# A nanobody against a GIY-YIG domain protein

Our target is a GIY-YIG domain-containing protein from Candidatus Curtissbacteria bacterium RIFOXYA1_FULL_41_14.

Target sequence: MYHFYILRCSDNSFYCGMTTDIDKRLKEHNSNSSRGAKYLRGKTPVSIVYTEKYLDIKSAMNRELQVKKWTRAKKEALIKGELELLKKL

Starting nanobody, numbered sequentially along the chain: QVQLVESGGGLVQPGGSLRLSCAASGFTFSDNYFNWYRQVPGQGLEWVTSITRSGSTYYADSVKGRFTVSRDNPKSTVSLQMNSLKPEDTGVYYCMAVNTGGPSFNHWGQGTQVTVSS

This is the structural model for those sequences.
């Protein structure tokens, strides 16, 4: 089981990732250890604001690559569940 | 059907306290991360605090030391204790659930008004 996820950072930015274990990954990101994403250092604490589940790794990876390119308006629409707005953006 | 209902808002003087409650129904409460957001007049939506499935808590710098988030899984509630309130804390407070244990749905409450004014 693979998860695409969006984090909200302490500076109000969004970070997209994927993992097999959201709880473990969040703990890694919010620790001051090298196991967390380097980009997130200085931007903690971070919170989970969106997730999607996938059976296969390629689907989760493709979703991460897709969404990380989106504008902030698109990401916010996804997080809020405003899917009709998202289609128009 | 999924519902999140915030309550406990009101008018309070600076330095006062309020306790907000978020009552959840229609989903497996223990599978969810919970966030509190606020809509401050003239500003966008601001993240306030998060509580994980295991009970770990995270706070925005603007509320650290004054606010405490907690959850009661048997009662399916999330609470936000707000102490030493300031006029800058005025806004509509929203509870938001992120499901991580099953089908992924984000759910938002309708909000509760907090007004801090002398």
């Amino acid at each position: 089981m693979y998860h695409f996820y969006i984090l909200r950072c302490s500076d109000n930015s969004f970070y997209c990732g994927m993992t097999t274990d959201i709880d473990k990954r969040l703990k890694e990101h919010n620790s001051n250890s090298s196991r967390g994403a380097k980009y997130l250092r200085g931007k903690t604490p971070v919170s989970i604001v969106y997730t999607e589940k996938y059976l296969d790794i390629k689907s989760a990876m493709n979703r991460e690559l897709q969404v990380k390119k989106w504008t902030r308006a698109k990401k916010e629409a996804l997080i809020k569940g405003e899917l009709e707005l998202l289609k128009k953006l | 059907q999924v519902q999140l209902v915030e309550s406990g808002g009101g008018l309070v003087q600076p330095g006062g306290s309020l306790r907000l409650s978020c009552a959840a129904s229609g989903f497996t409460f223990s599978d969810n991360y919970f966030n509190w957001y606020r809509q401050v007049p003239g500003q966008g939506l601001e993240w306030v605090t998060s509580i994980t499935r295991s009970g770990s808590t995270y706070y925005a710098d603007s509320v650290k030391g004054r606010f405490t988030v907690s959850r009661d899984n048997p009662k399916s509630t999330v609470s936000l204790q707000m102490n030493s309130l300031k006029p800058e804390d005025t806004g509509v407070y929203y509870c938001m659930a992120v499901n991580t244990g099953g089908p992924s749905f984000n759910h938002w409450g309708q909000g509760t008004q907090v007004t801090v004014s002398s």

Every structure and outcome here is computed, and none has been confirmed by experiment.

## The binder's CDR loops

We begin with lysine in place of the binder's Ser54, in CDR2, and glutamine in place of Thr100, in CDR3. The starting design has no reliable pose, so we cannot say what either original residue touches. Predicted affinity falls. The variant's placement is also uncertain, leaving no contacts to explain why.

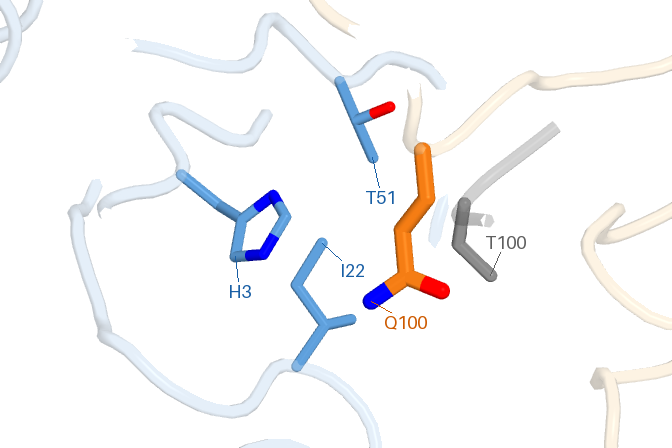
Glutamine in place of Thr100, with the old side chain gray, the new one orange, and target residues His3, Ile22 and Thr51 blue. Throughout, dashed lines are the polar contacts of just the one model drawn; only those that persist from model to model count as bonds in the text.

Back on the starting design, take glycine in place of Arg53 and tyrosine in place of Gly101, again with no known contacts. The pair is predicted to be deleterious. Both loops probably change in flexibility, but the pose remains unresolved.

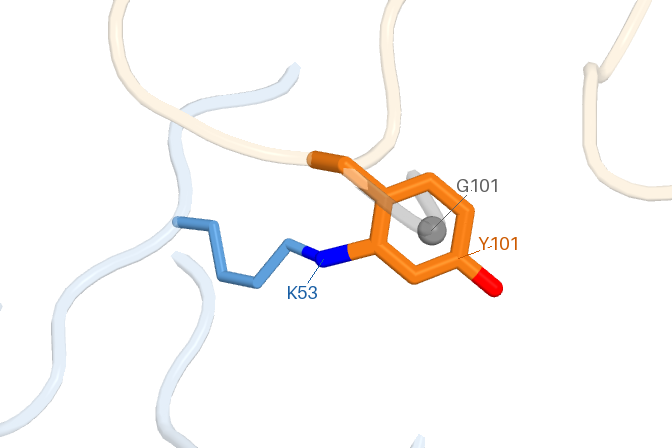
Tyrosine in place of Gly101 with target Lys53, the old binder laid onto the new pose.

Now consider leucine in place of Arg53, by itself. Predicted affinity holds level. Exchanging this positive charge for a hydrophobic side chain is not enough to settle the binder onto the target.

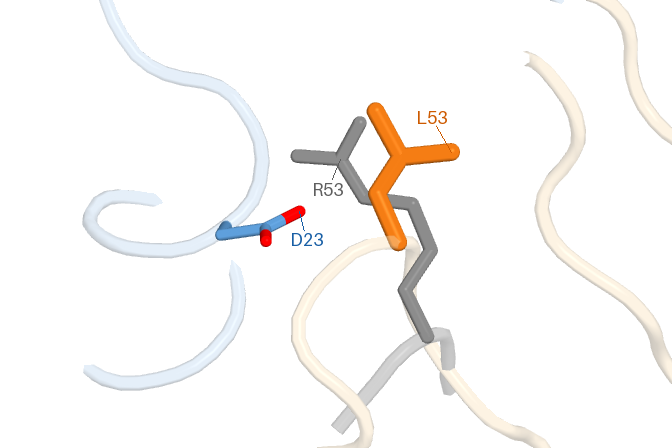
Leucine in place of Arg53, with target Asp23.

Next come phenylalanine in place of Tyr33, in CDR1, and glycine in place of Ser104, in CDR3. Each removes a hydroxyl group whose partners, if any, are unknown. The combination is predicted to be neutral, and the complex stays poorly defined.

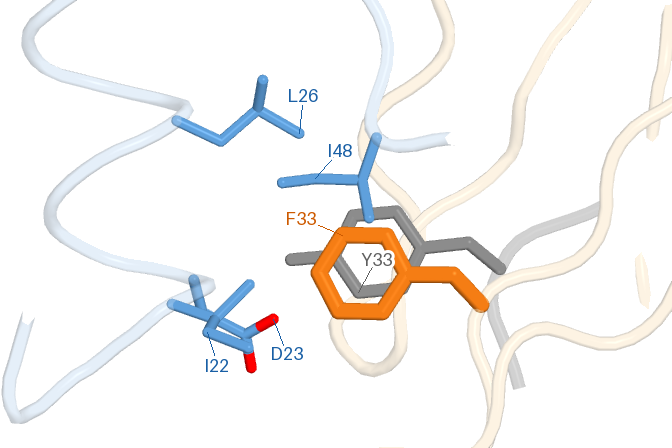
Phenylalanine in place of Tyr33, with target Ile22, Asp23, Leu26 and Ile48.

What about tyrosine in place of Asn35, in CDR1, with phenylalanine in place of Thr100? Neither old residue has an established partner. This variant underperforms the starting design in silico, and its added rings yield no trustworthy pose.

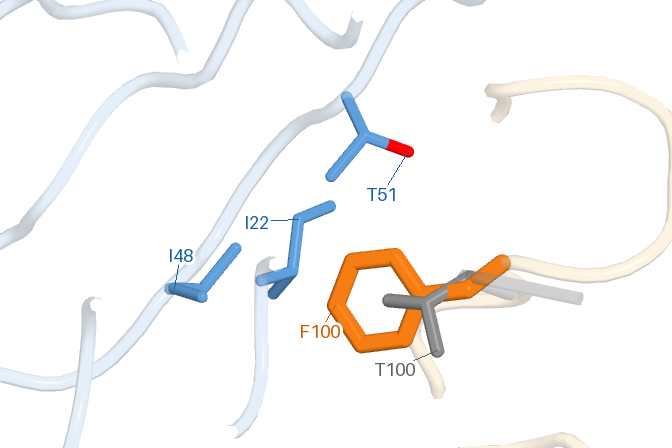
Phenylalanine in place of Thr100, with target Ile22, Ile48 and Thr51.

Within CDR3, take phenylalanine in place of Val98 and tyrosine in place of Thr100, whose contacts are likewise unknown. Predicted affinity is lower. Aromatic rings offer plenty of surface to bury, but we have no dependable structure to show what happens to them.

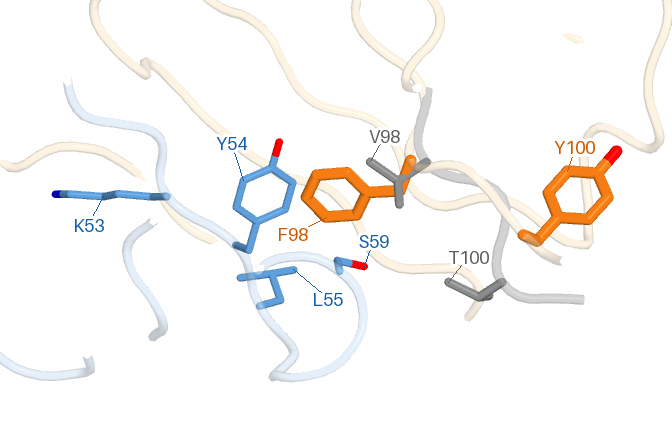
Phenylalanine in place of Val98 and tyrosine in place of Thr100, with target Lys53, Tyr54, Leu55 and Ser59, the old binder laid onto the new pose.

Now combine leucine in place of Arg53 with glutamine in place of Thr100, still on the unplaced starting design. Predicted affinity rises, making this the best design so far. A credible pose appears: Leu53 rests against target Asp23, while Gln100 lies against target His3 and hydrogen-bonds through its backbone to target Thr51. Leucine alone was neutral, and glutamine was earlier part of an unfavorable pair, so the two may depend on each other.

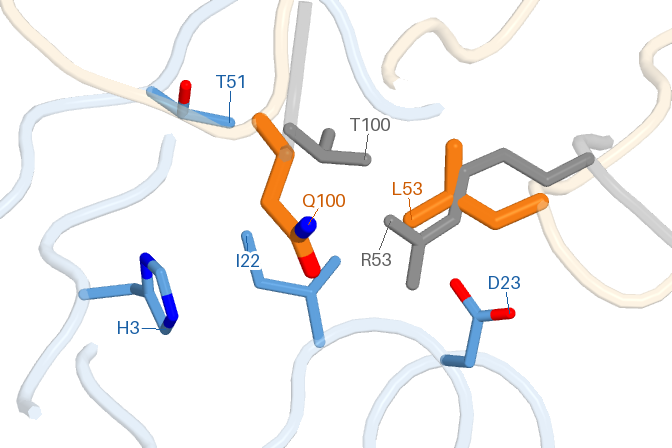
Leucine in place of Arg53 and glutamine in place of Thr100, with target His3, Ile22, Asp23 and Thr51.

## The target strand around Tyr50

Carrying both forward, we turn to arginine in place of Val98 and alanine in place of Pro103. The valine sits against target Ile48, Val49 and Tyr50, while the proline only grazes target Tyr50, Thr51 and Glu52. Predicted affinity falls steeply, and the pose becomes unreliable. A long, charged side chain probably suits this hydrophobic patch poorly, though losing proline's rigidity may also matter.

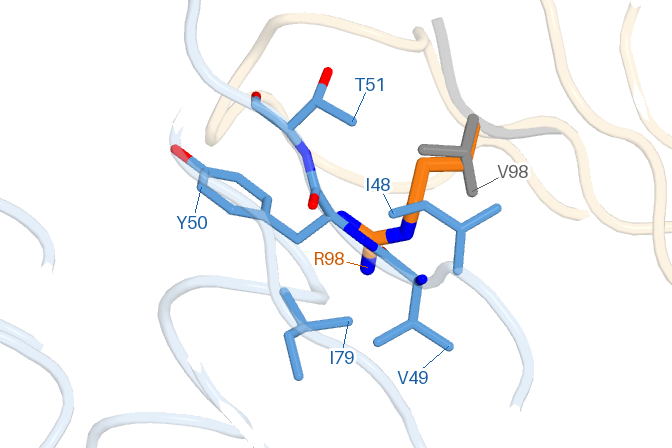
Arginine in place of Val98, with target Ile48, Val49, Tyr50, Thr51 and Ile79, the variant laid onto the earlier design's pose.

Further along CDR3 come asparagine in place of Ser104 and proline in place of Phe105. The serine packs against target Thr51 and shares a backbone hydrogen bond with it, and the phenylalanine contacts target Tyr50, Gly81 and Leu83. Predicted affinity is essentially unchanged, so neither substitution is kept. Asn104 merely brushes target Tyr50, and Pro105 skims target Ile79, Lys80 and Gly81. The original contacts may contribute less than their appearance suggests.

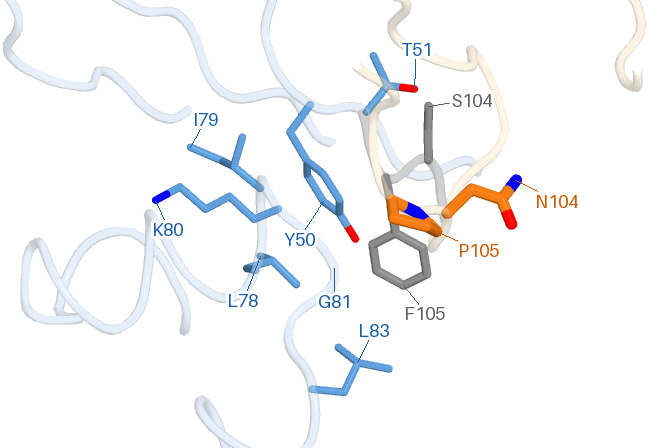
Asparagine in place of Ser104 and proline in place of Phe105, with target Tyr50, Thr51, Leu78 to Gly81 and Leu83.

## The Asp23 helix and the neighboring strand

Over in CDR1, consider threonine in place of Tyr33. The tyrosine lies against target Ile22, Asp23 and Ile48, hydrogen-bonding to both the side chain and backbone of Asp23. This is expected to hurt badly, and the binder loses its defined placement. Threonine keeps a hydroxyl but probably lacks the reach to bridge helix and strand. The earlier phenylalanine kept the ring, but without a reliable pose it tells us little about the hydroxyl.

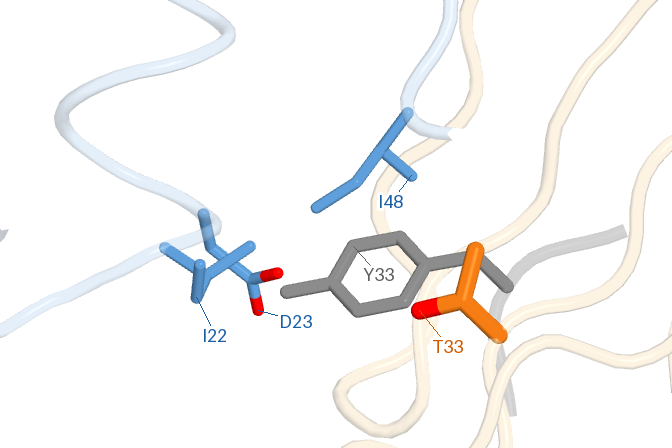
Threonine in place of Tyr33, with target Ile22, Asp23 and Ile48.

Next is serine in place of Gly101, whose backbone hydrogen-bonds to target Thr51. The substitution is predicted to be neutral and is left behind. Serine makes only glancing contact with target Thr51 and Lys53, while the binder's Asn106 gains a hydrogen bond to the backbone of target Val49. That gain may offset the lost bond.

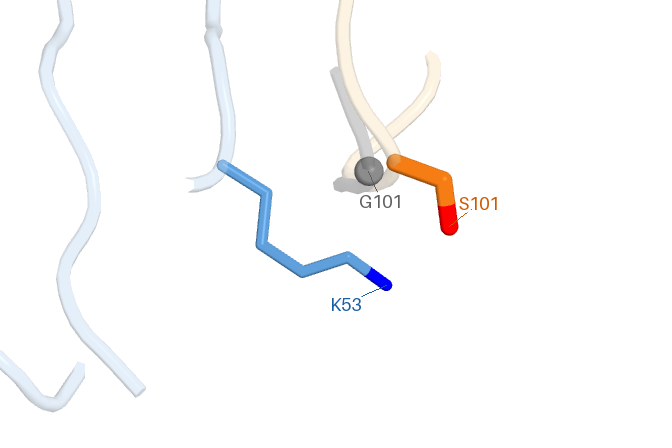
Serine in place of Gly101, with target Lys53.

In CDR2, take glutamine in place of Tyr58, which leans on Leu26 and Asn30 of the target helix. Predicted affinity is far lower, and no reliable pose survives. A flexible amide is probably a poor substitute for a broad ring covering the leucine.

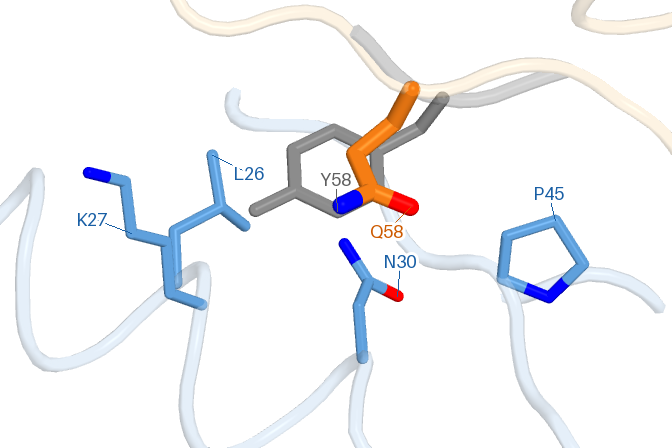
Glutamine in place of Tyr58, with target Leu26, Lys27, Asn30 and Pro45.

Now we have lysine in place of Ser54 and glycine in place of Asn99. Ser54 hydrogen-bonds to target Asp23 through both side chain and backbone, and the backbone of Asn99 bonds to target Thr51. The variant outperforms the best design so far in silico by a wide margin, and both substitutions stay.

Lys54 keeps the backbone bond and packs against Asp23, while Gly99 hardly meets Thr51. The binder's Gln100 now lies along target Thr51 and Lys53, pairing backbones with the latter. Some contacts go: the binder's Tyr33 no longer packs against Asp23, Ser104 loses its backbone bond to Thr51, and Phe105 leaves target Gly81. Lysine may suit the acidic surroundings, and glycine may let CDR3 resettle, but we cannot divide the credit. Lys54 was also in the unfavorable first variant, so context seems to matter.

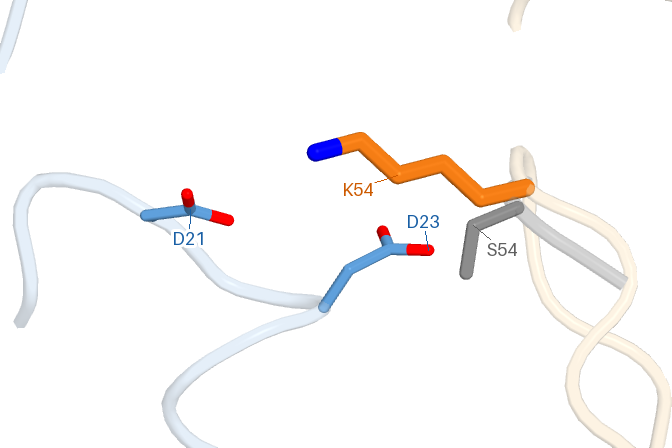
Lysine in place of Ser54, with target Asp21 and Asp23.

On that design, consider methionine in place of Thr52, which hydrogen-bonds to target Asp23. Predicted affinity is higher, and we keep the methionine. It packs against target Asp23, Leu26 and Ile48, and the binder's Leu53 gains a backbone hydrogen bond to Asp23. The longer, nonpolar side chain probably fills space between helix and strand, while Asp23 still finds a polar partner.

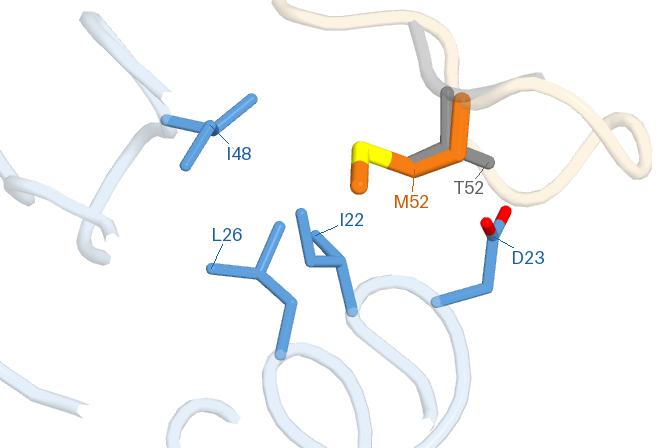
Methionine in place of Thr52, with target Ile22, Asp23, Leu26 and Ile48.

## The rim and the CDR2 tip

We return to glycine in place of Ser104, this time alone. By now the serine has no persistent contact with the target. The substitution is expected to help and joins the best design so far. Glycine only brushes target Gly81, so contacts do not explain the gain. It may ease the loop's conformation in this pose, which was not established when the same substitution appeared in a neutral pair.

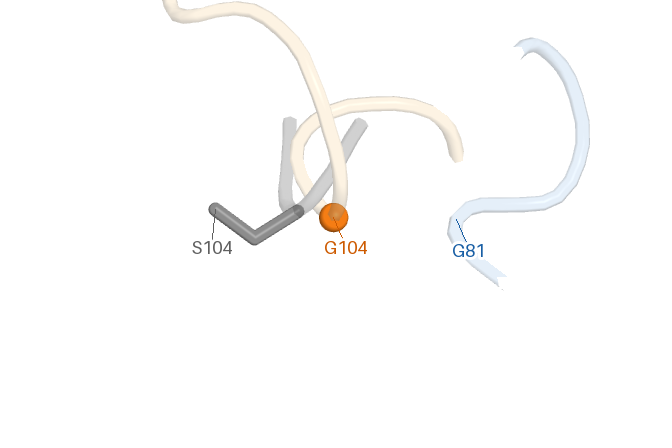
Glycine in place of Ser104, with target Gly81.

Now take tyrosine in place of Leu53 and isoleucine in place of Tyr59. The leucine's backbone bonds to target Asp23, and Tyr59 just grazes target Pro45. Predicted affinity drops sharply. Tyr53 keeps only faint contact with Asp23, Ile59 has no lasting partner, and the binder's Gln100 slips off target Thr51. The binder's Tyr37 picks up target Arg8 and Ser47, and Tyr58 meets target Lys27. This suggests an unfavorable shift of the whole binder, which either substitution could cause.

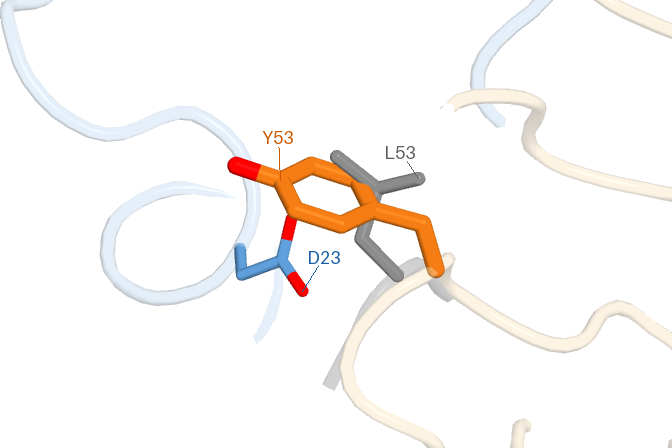
Tyrosine in place of Leu53, with target Asp23.

Consider tyrosine in place of Lys54 with glycine in place of Pro103. At this stage the lysine forms a salt bridge with target Asp21, besides its packing and backbone bond with Asp23, and the proline rests on target Tyr50 and Leu83. The pair is predicted to be strongly deleterious. The binder's Tyr54 finds no steady contact, and Gln100 again leaves target Thr51. New backbone bonds from Gly103 to target Tyr50 and from Gly99 to Thr51, plus Tyr58 packing on target Lys27, apparently cannot compensate. Losing the charge, the proline ring or both could be responsible.

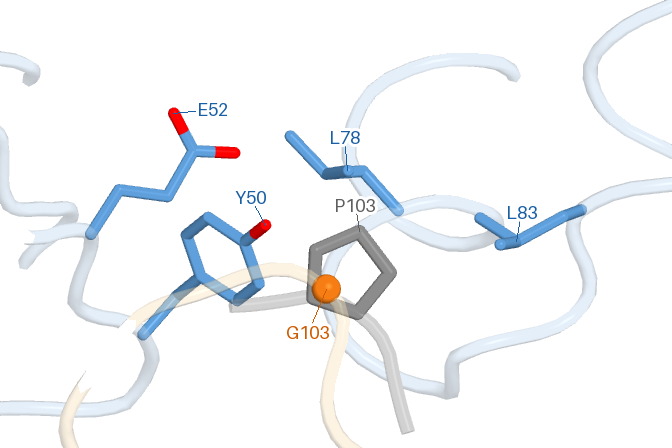
Glycine in place of Pro103, with target Tyr50, Glu52, Leu78 and Leu83.

## What this target asks of a binder

The best design overall carries Met52, Leu53, Lys54, Gly99, Gln100 and Gly104. Its predicted affinity is far higher than that of the starting design, and its interface is modelled with confidence.

Final sequence: QVQLVESGGGLVQPGGSLRLSCAASGFTFSDNYFNWYRQVPGQGLEWVTSIMLKGSTYYADSVKGRFTVSRDNPKSTVSLQMNSLKPEDTGVYYCMAVGQGGPGFNHWGQGTQVTVSS

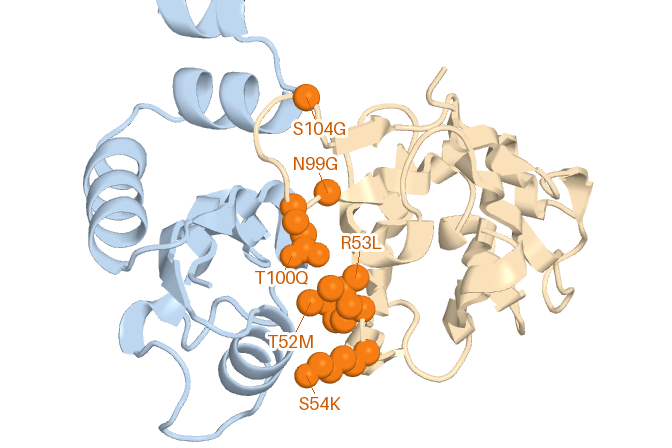
The whole final complex, with the target pale blue, the binder pale orange, and side chains that differ from the start as orange spheres.

The predictions favor a binder that covers the target's Ile22, Leu26 and Ile48 while giving Asp23 hydrogen-bond partners. The clearest evidence, from single substitutions, supports tyrosine at binder positions 33 and 58 and a long, nonpolar methionine at 52. Paired substitutions suggest keeping Leu53 and Lys54, whose backbones meet Asp23, with the lysine's charge reaching target Asp21.

Along the target strand, the predictions favor compact hydrophobic residues and backbone hydrogen bonds. The binder's Met96 and Val98 cover the stretch from target Ile48 to Tyr50, Pro103 sits on Tyr50 and Leu83, and Gln100 lies along Thr51 and Lys53. The binder's Gly102 pairs backbones with target Thr51, while Asn35 and Asn106 bond to the target's main chain. Framework Trp47 adds packing against target Pro45 and Ser47. Glycine suits binder position 104 in this pose, and possibly 99.

Above all, the predictions argue against trading the rings at 33 and 58 for smaller polar side chains. With less certainty, since these came in pairs, they also disfavor arginine at 98, aromatic rings at 53, 54 or 100, and removing the proline at 103.